Student: We start from two sequences. The target, a DnaA/Hda family protein from Alphaproteobacteria (possibly one domain of it): MSAQLAFRWDARISHGRTDFVVSAGNAAPVGLIEAWPNWPGRTLALCGPAGCGKSHLANVWADEIGEVLRLQLADLTEARVSRLTGGENILIDDAGVPVDEAALFHLLNLLKSGGGSLLMAARTAPARWKTRLPDLASRLRAVTVAQFDLPDDDLLAALLHKHFRDRQLDVGDAVIRYLVPRMIRSGADAARLAEALDRAALARGQAVTVRLAGEVLASGQSGP
The binder, a 63-residue minibinder, as it stands at the start: QFEQLFKLYLQIFIYLIKKIVKEYKKKGLSKEQLKEEFEQVLIIYKQLVKQFMNNIKNREEAQ

The two are predicted to dock like this:
Amino acid sequence: MSAQLAFRWDARISHGRTDFVVSAGNAAPVGLIEAWPNWPGRTLALCGPAGCGKSHLANVWADEIGEVLRLQLADLTEARVSRLTGGENILIDDAGVPVDEAALFHLLNLLKSGGGSLLMAARTAPARWKTRLPDLASRLRAVTVAQFDLPDDDLLAALLHKHFRDRQLDVGDAVIRYLVPRMIRSGADAARLAEALDRAALARGQAVTVRLAGEVLASGQSGP
Amino acid sequence: QFEQLFKLYLQIFIYLIKKIVKEYKKKGLSKEQLKEEFEQVLIIYKQLVKQFMNNIKNREEAQ
């Protein structure tokens, strides 16, 4: 199994060395964020399951740009849209079926004509939101989607192998096969587990075993 | 018309290739490491194509 491509995102949006390791599951989202402000229709939707990194990437974008208006769809009204110029950069985190459909439709039009940008983070693609206004539904189907994927089992195993090798730990395949179905499905958890196992094995003067892996998983999930 | 979207996904792919070349020059990757890096880029490329096709499908349904 080949190792996961892992390098730091050094583009202007990510602040150089800081915060986002590019992987197969986030390469399209990260690349599309870097294309800002040149999104077709001025709008981009980051989509994926909870914990995939969509809110983190959205916050990196907003922090780098500096003048981003943060909204919730629940708070979006036609009155609020009427006060916008259309040149704003807007982040809607936790986006889904809008409460005020007319407001969202007008916002999309206003930003497109005014040269502003809309970034949405959502669990499901806007095209799949059940809306009543046909004009809004049509507009939502045209929103470019940047889809995050969670790591599959092979990728998690490869990440664990990489982290164990980086720490010069000799860890058997049985330990990795034990961890993969029981861990949080993220590269961050793979790194955390490798560090915790390294520390625990060193503290006890023993090799990393399935028993030790079980103890580390139990202590890490509930947090005291 | 989806020429703009296609160009955007192509630019993403080219960007990833350039990053691998840059990392190769920095780190002096072995032939085996370089092969592994290109295999990962192929996985990413497959996902980019899938996402491009999904975005095209959604736009066609928008009429």
Where on the target does it sit?

Tutor: Two binder helices lie against a mostly nonpolar patch. In the starting model, helix 1 places L8 and I12 on target G31, L32 and A35, with Y15 on target W9. Helix 2 places I44, Q47 and L48 on target A24, A27 and A28, while Q51, N55 and R59 hydrogen-bond near target A142 to Q147. All of this, structures and verdicts alike, is predicted by computation; nothing has been measured in a lab.

Student: The first step combines L8I, Q47N and Q51Y. In the parent, L8 packs against target L32 and A35, Q47 against A24, and Q51 against Q147, whose backbone it also hydrogen-bonds. What happens?

Tutor: The variant ranks lower, so the parent stays. The model gives no pose reliable enough to read new contacts from. One possible reason is that a bulky tyrosine suits position 51 less well than glutamine, but three substitutions moved together and none can be blamed alone.

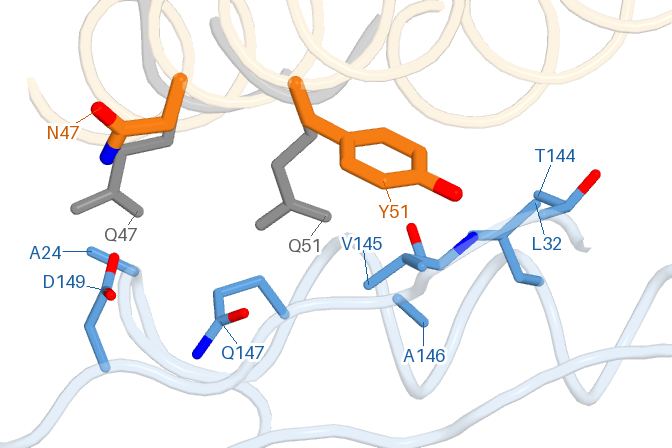
Close-up of Q51Y and Q47N laid onto the earlier design's pose, near target A24, V145 and Q147, with old side chains gray, new ones orange and target residues blue. Here and below, any dashes link polar atoms that lie close in one sampled model; the text counts only contacts that most of the models share.

Student: Next, L8K with E39I. L8 still sits on target L32 and A35; E39 has no steady contact with the target. Does a lysine work there?

Tutor: By the model, this pair is less likely to bind, and the parent is kept. Again the new contacts can't be trusted. Lysine puts a charge where leucine met nonpolar side chains, which probably hurts, though E39I came along with it.

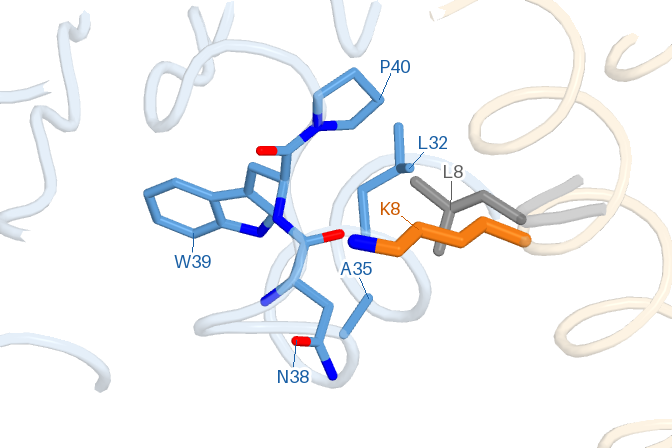
Close-up of L8K laid onto the earlier design's pose, near target L32, W39 and P40.

Student: Now E39K, I44N and R59Y. E39 is free of the target, I44 packs on target A24 and A27, and R59 packs on A142, hydrogen-bonding to its backbone and to T144.

Tutor: The trio is predicted to weaken binding, so nothing carries forward. Its pose is too uncertain to interpret. A plausible cost is polar asparagine facing two alanines, but the loss of R59 could matter as much.

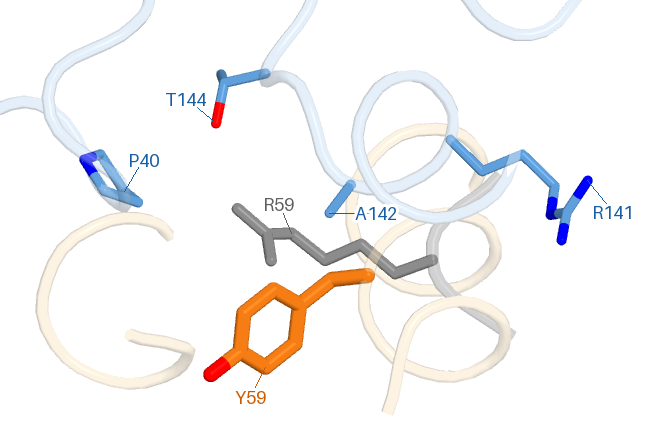
Close-up of R59Y, near target R141, A142 and T144.

Student: The next step pairs I20F with Q51N. I20 touches nothing steadily, and Q51 has its packing and backbone hydrogen bond at target Q147.

Tutor: This pair is predicted to strengthen binding, and both substitutions enter the parent. N51 now packs on target A28 and hydrogen-bonds to the backbone of V145. F20 still has no steady contact. The shorter polar side chain may simply fit better at 51, but the step doesn't separate the two.

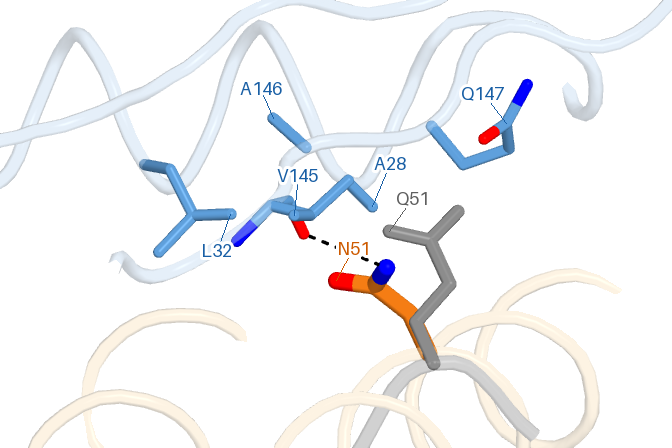
Close-up of Q51N, near target A28, V145 and Q147.

Student: Then Q4N, I12H and L16E. Q4 packs on target P40, I12 on G31 and L32, and L16 only grazes F7 and A27.

Tutor: The combination is predicted to be strongly damaging; the parent holds. No dependable pose comes back. Two nonpolar side chains on helix 1 become polar or charged beside a nonpolar surface, which likely explains much of the drop, without saying which one matters more.

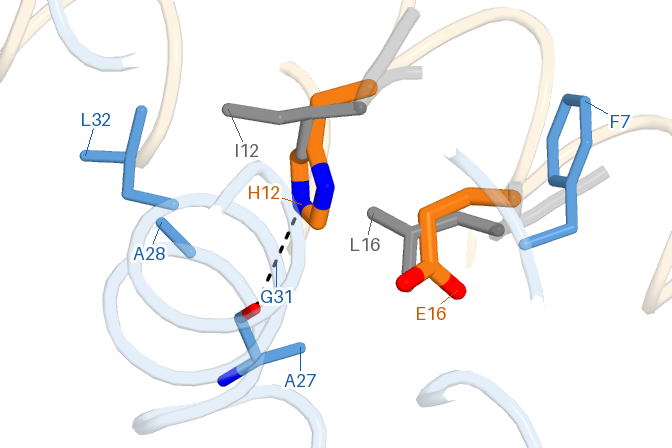
Close-up of I12H and L16E, near target F7, A27, G31 and L32.

Student: What about Q1L with I44Q? Q1 has only a faint contact with target P40, while I44 packs on A24 and A27.

Tutor: It ranks lower, and the parent is unchanged. The new contacts are unresolved. Glutamine is polar where isoleucine met alanines, a likely handicap, though Q1L isn't ruled out as a contributor.

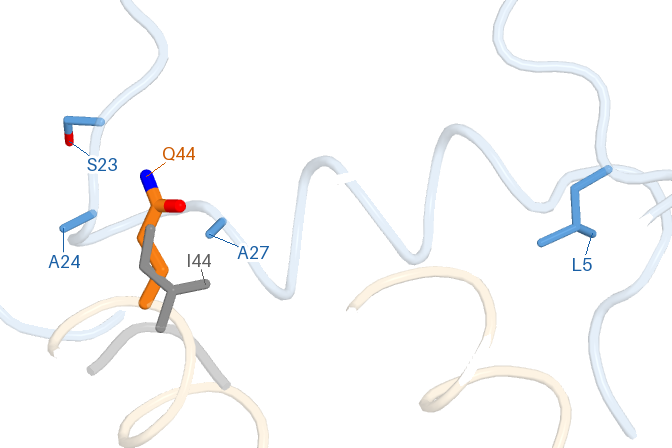
Close-up of I44Q, near target A24 and A27.

Student: A single substitution now: I12V. I12 packs on target G31 and L32, and valine is just a little smaller.

Tutor: The modelled interaction gets much stronger, and V12 joins the parent. V12 keeps both contacts, but the whole pose shifts: L16 now packs on target G31, and F20 reaches V22 and S23. N51 gives up its packing on A28. Perhaps the smaller side chain lets the helix settle closer. With one change made, the credit is clearly V12's.

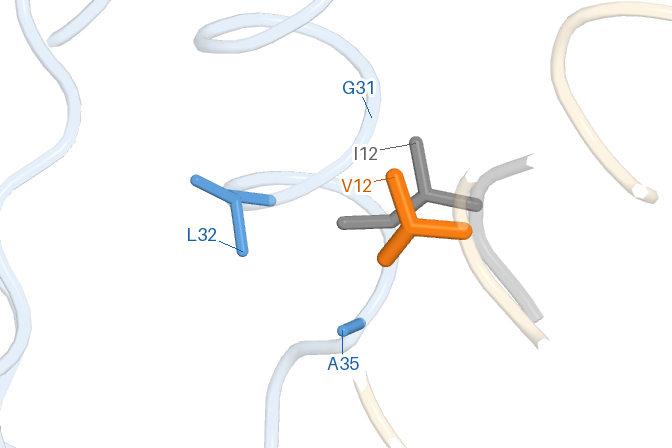
Close-up of I12V, near target G31, L32 and A35.

Student: Another single one: I44F. In this parent, I44 packs on target A24.

Tutor: It is predicted to be severely damaging, so I44 stays. Oddly, F44 touches more of the target, namely S23, A24 and A27, and N51 regains A28. But L16 loses G31, and F20 loses V22 and S23. The larger ring may be crowding its neighbours out.

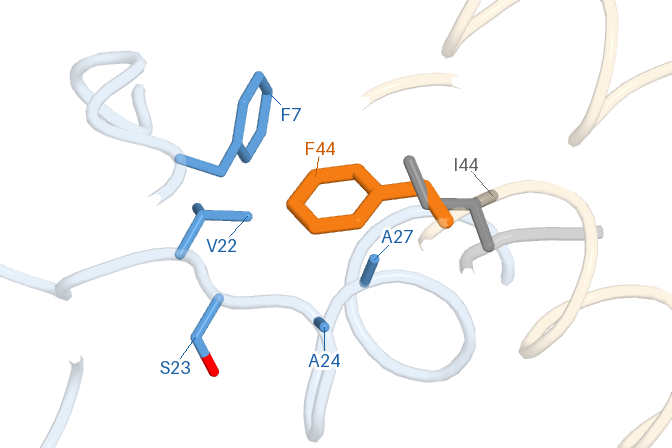
Close-up of I44F, near target V22, S23, A24 and A27.

Student: I44F returns, now with L16H and E23Q. L16 packs on target A27 and G31; E23 packs on F7 and forms a salt bridge with R17.

Tutor: This too ranks far lower, and the parent remains. H16 and Q23 have no steady contacts, F44 packs on target A27 and A28, and the pose shifts. F20 loses F7, V22 and S23, while binder L5 gains T144 and Q47 a hydrogen bond to the backbone of A24. I44F already fails alone in the model, so the added harm of the other two can't be sized; losing E23's charge removes the salt bridge.

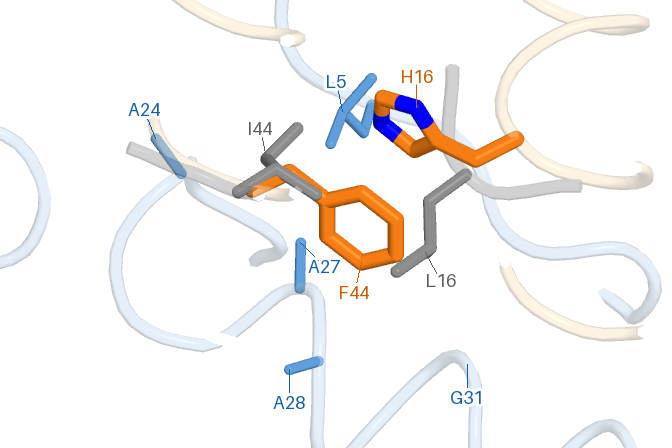
Close-up of I44F and L16H, near target A24, A27, A28 and G31.

Student: Next come Q4E, Y15F and E37L. Q4 now hardly meets target P40, Y15 packs on E34, and E37 touches nothing steadily.

Tutor: The trio is predicted to be highly advantageous, and all three are carried forward. E4 packs on target P40, and F15 packs on W9 as well as E34. L37 still makes no steady contact, and K27 loses hydrogen bonds to the backbones of target Q4 and A6. An aromatic ring against tryptophan is a reasonable source of the gain, but the three aren't separated.

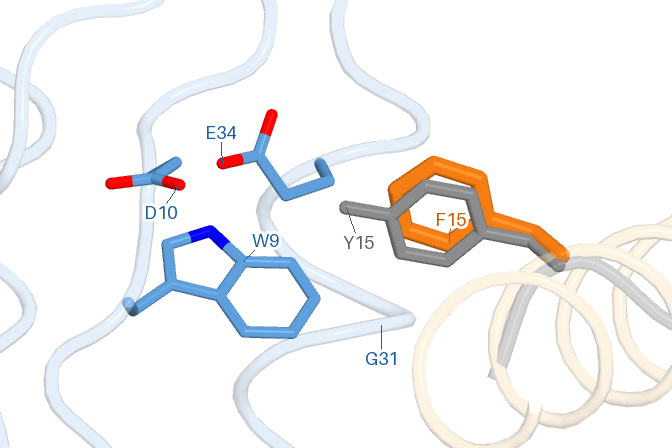
Close-up of Y15F, near target W9 and E34.

Student: Position 8 again: L8Y, with E32A. L8 packs on target L32 and P40; E32 is clear of the target.

Tutor: The model sees practically no difference, so the pair is tolerated but not adopted. Y8 reaches further, packing on target L32, A35, W39 and P40 and hydrogen-bonding to L32's backbone. Why those extra contacts bring no predicted gain isn't evident from the model.

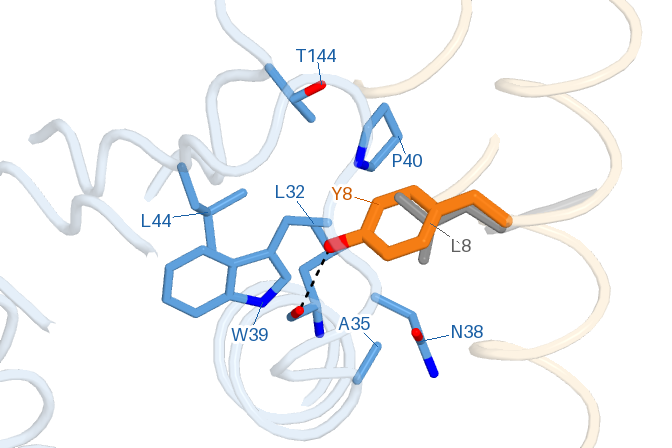
Close-up of L8Y, near target L32, A35, W39 and P40.

Student: And E4I alone, where E4 packs on target P40?

Tutor: Its rank hardly moves, and E4 stays in the parent. I4 has only a slight contact with P40, and the distant A62 loses its packing on target R141. This edge position seems to matter little in itself.

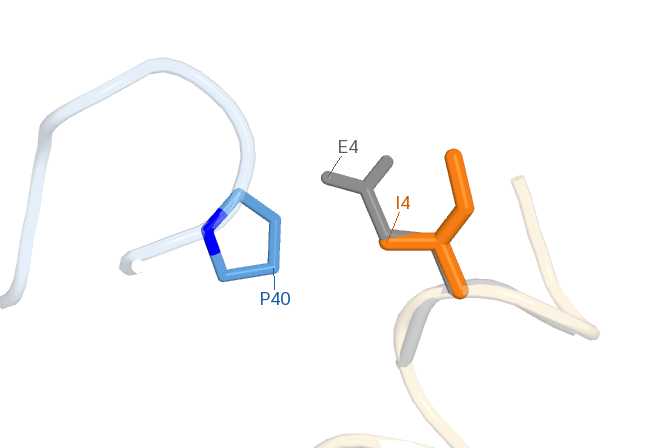
Close-up of E4I, near target P40.

Student: Now E23F and Q40E. E23 packs on target F7 but sits near D10, a like charge. Q40 hydrogen-bonds to target Q4 and packs on A24.

Tutor: The pair is predicted to weaken binding badly, and the parent stands. Both new residues pack on target L5, and K19 gains F7. But F15 and K19 lose W9, F20 loses V22, and Q40's hydrogen bond is gone. The lost packing on W9 may be the larger cost; which substitution causes it is unclear.

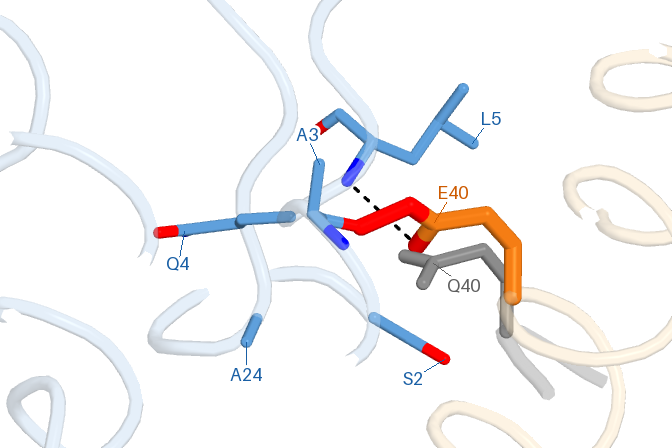
Close-up of Q40E, near target Q4, L5 and A24.

Student: V12A, Y24V and Q47S next. V12 packs on target G31 and L32, Y24 on L5, and Q47 on G25, with a hydrogen bond to its backbone.

Tutor: The trio is far less likely to bind, by the model, so V12, Y24 and Q47 all remain. A12 keeps its two contacts, V24 has none, and S47 hydrogen-bonds to the backbone of target A24 instead. In a shifted pose, Q40 gains L5, K50 a salt bridge with D149, and N51 A28, yet F15 loses W9 and F20 loses V22 and S23. Less side-chain bulk at three places may loosen the packing.

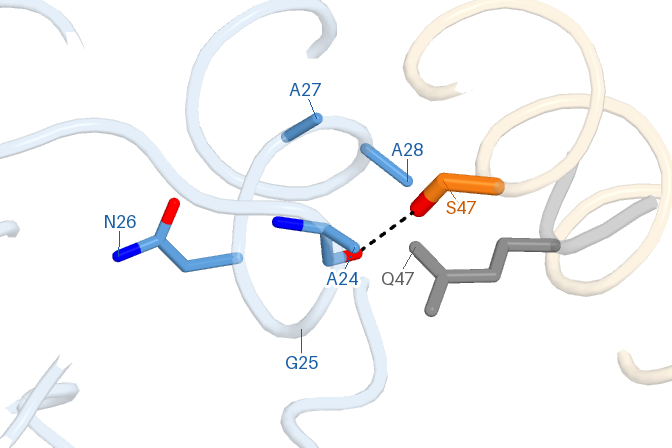
Close-up of Q47S, near target A24, G25 and A28.

Student: Going the other way, V12W with A62Y? V12 is on target G31 and L32, and A62 packs on R141.

Tutor: A steep predicted loss, and no change to the parent. The model offers no pose worth interpreting. Tryptophan is probably too large for position 12, though A62Y may share the blame.

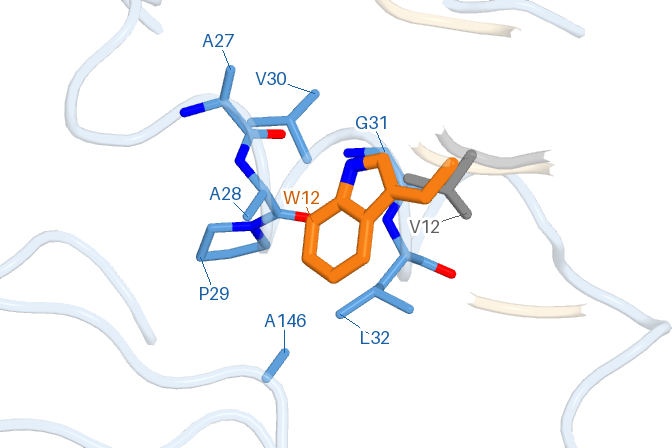
Close-up of V12W laid onto the earlier design's pose, near target A27, G31 and L32.

Student: Then a charge step: E23Q, K26E and K27E. E23 packs on target F7 near D10, K26 sits near R17, a like charge, and K27 barely meets L5.

Tutor: The modelled interaction gets much weaker, and the parent keeps its charges. Q23 hydrogen-bonds to the backbone of target R8, but E26 and E27 have no steady contacts. K19 loses W9, and F20 loses V22 and A24. Removing two like-charge pairs looks helpful on paper, so the local contacts don't fully explain this result.

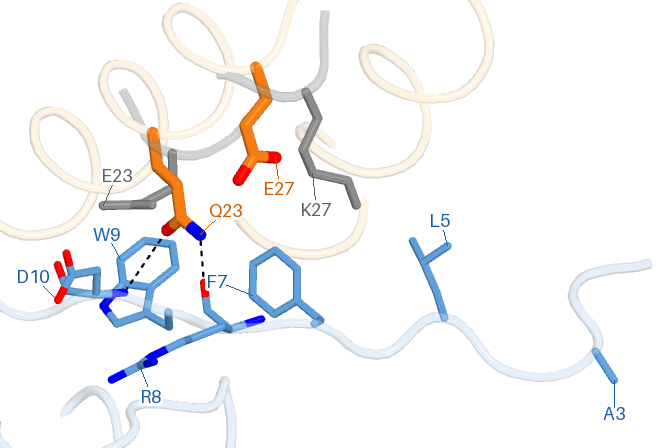
Close-up of E23Q and K27E, near target L5, F7, R8 and D10.

Student: Last, N51L with R59Y. N51 hydrogen-bonds to the backbone of target V145; R59 packs on A142 and hydrogen-bonds to its backbone and to T144.

Tutor: The pair ranks lower, so the parent is final. L51 packs on target Q147, and Y59 only skims R141 and A142. A62's backbone gains a hydrogen bond to S138, but N55 loses its packing on V145 and N58 its packing on A127. Trading away polar side chains that hydrogen-bond here is the likely cost.

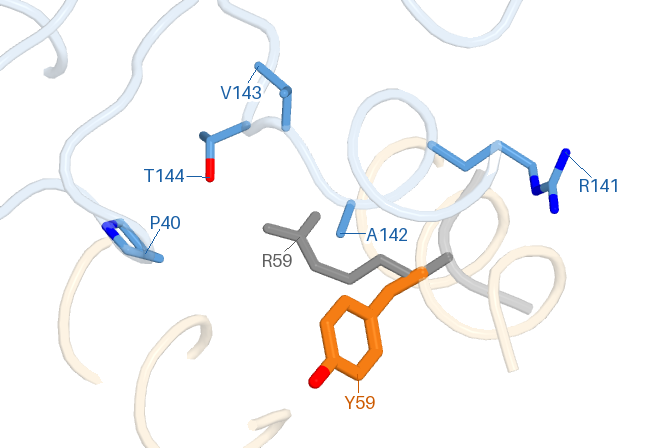
Close-up of R59Y, near target R141, A142 and T144.

Student: So which design is the best overall?

Tutor: The one carrying Q4E, I12V, Y15F, I20F, E37L and Q51N, which ranks far above the start in the predictions: QFEELFKLYLQVFIFLIKKFVKEYKKKGLSKEQLKELFEQVLIIYKQLVKNFMNNIKNREEAQ

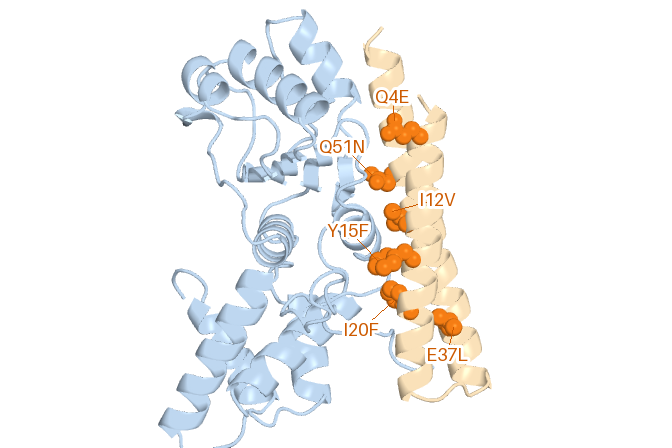
The whole final complex, with the target pale blue, the binder pale orange and the side chains that differ from the start shown as orange spheres.

Student: What does this target want from a binder, then?

Tutor: The predictions favor a medium-sized nonpolar side chain at 12, against target G31 and L32. Valine beats isoleucine outright, while histidine, alanine and tryptophan all appear in failing combinations. At 44, beside A24 and A27, they favor isoleucine: phenylalanine fails alone, and asparagine and glutamine fail in company.

Along helix 1, nonpolar L16 and aromatic F15 and F20 cover target A27, G31, W9 and V22. F15 and F20 arrived with other changes, so their own share is uncertain. Position 8 accepts leucine or, in a pair, tyrosine; lysine did poorly in its pair. Position 4 is forgiving, with glutamate and isoleucine about equal.

On helix 2, polar side chains suit the stretch by target A142 to V145: N51, N55 and R59 all hydrogen-bond there. Tyrosine at 59 sits in two losing steps, and tyrosine and leucine at 51 in one each, always with partners. E23 is best left alone, since every step that replaces it loses, though never by itself.

What to avoid, by these predictions, is polar or oversized side chains against the alanine and glycine surface, and substitutions that pull F15 off W9 or F20 off V22. A new contact isn't enough if its neighbours lose theirs.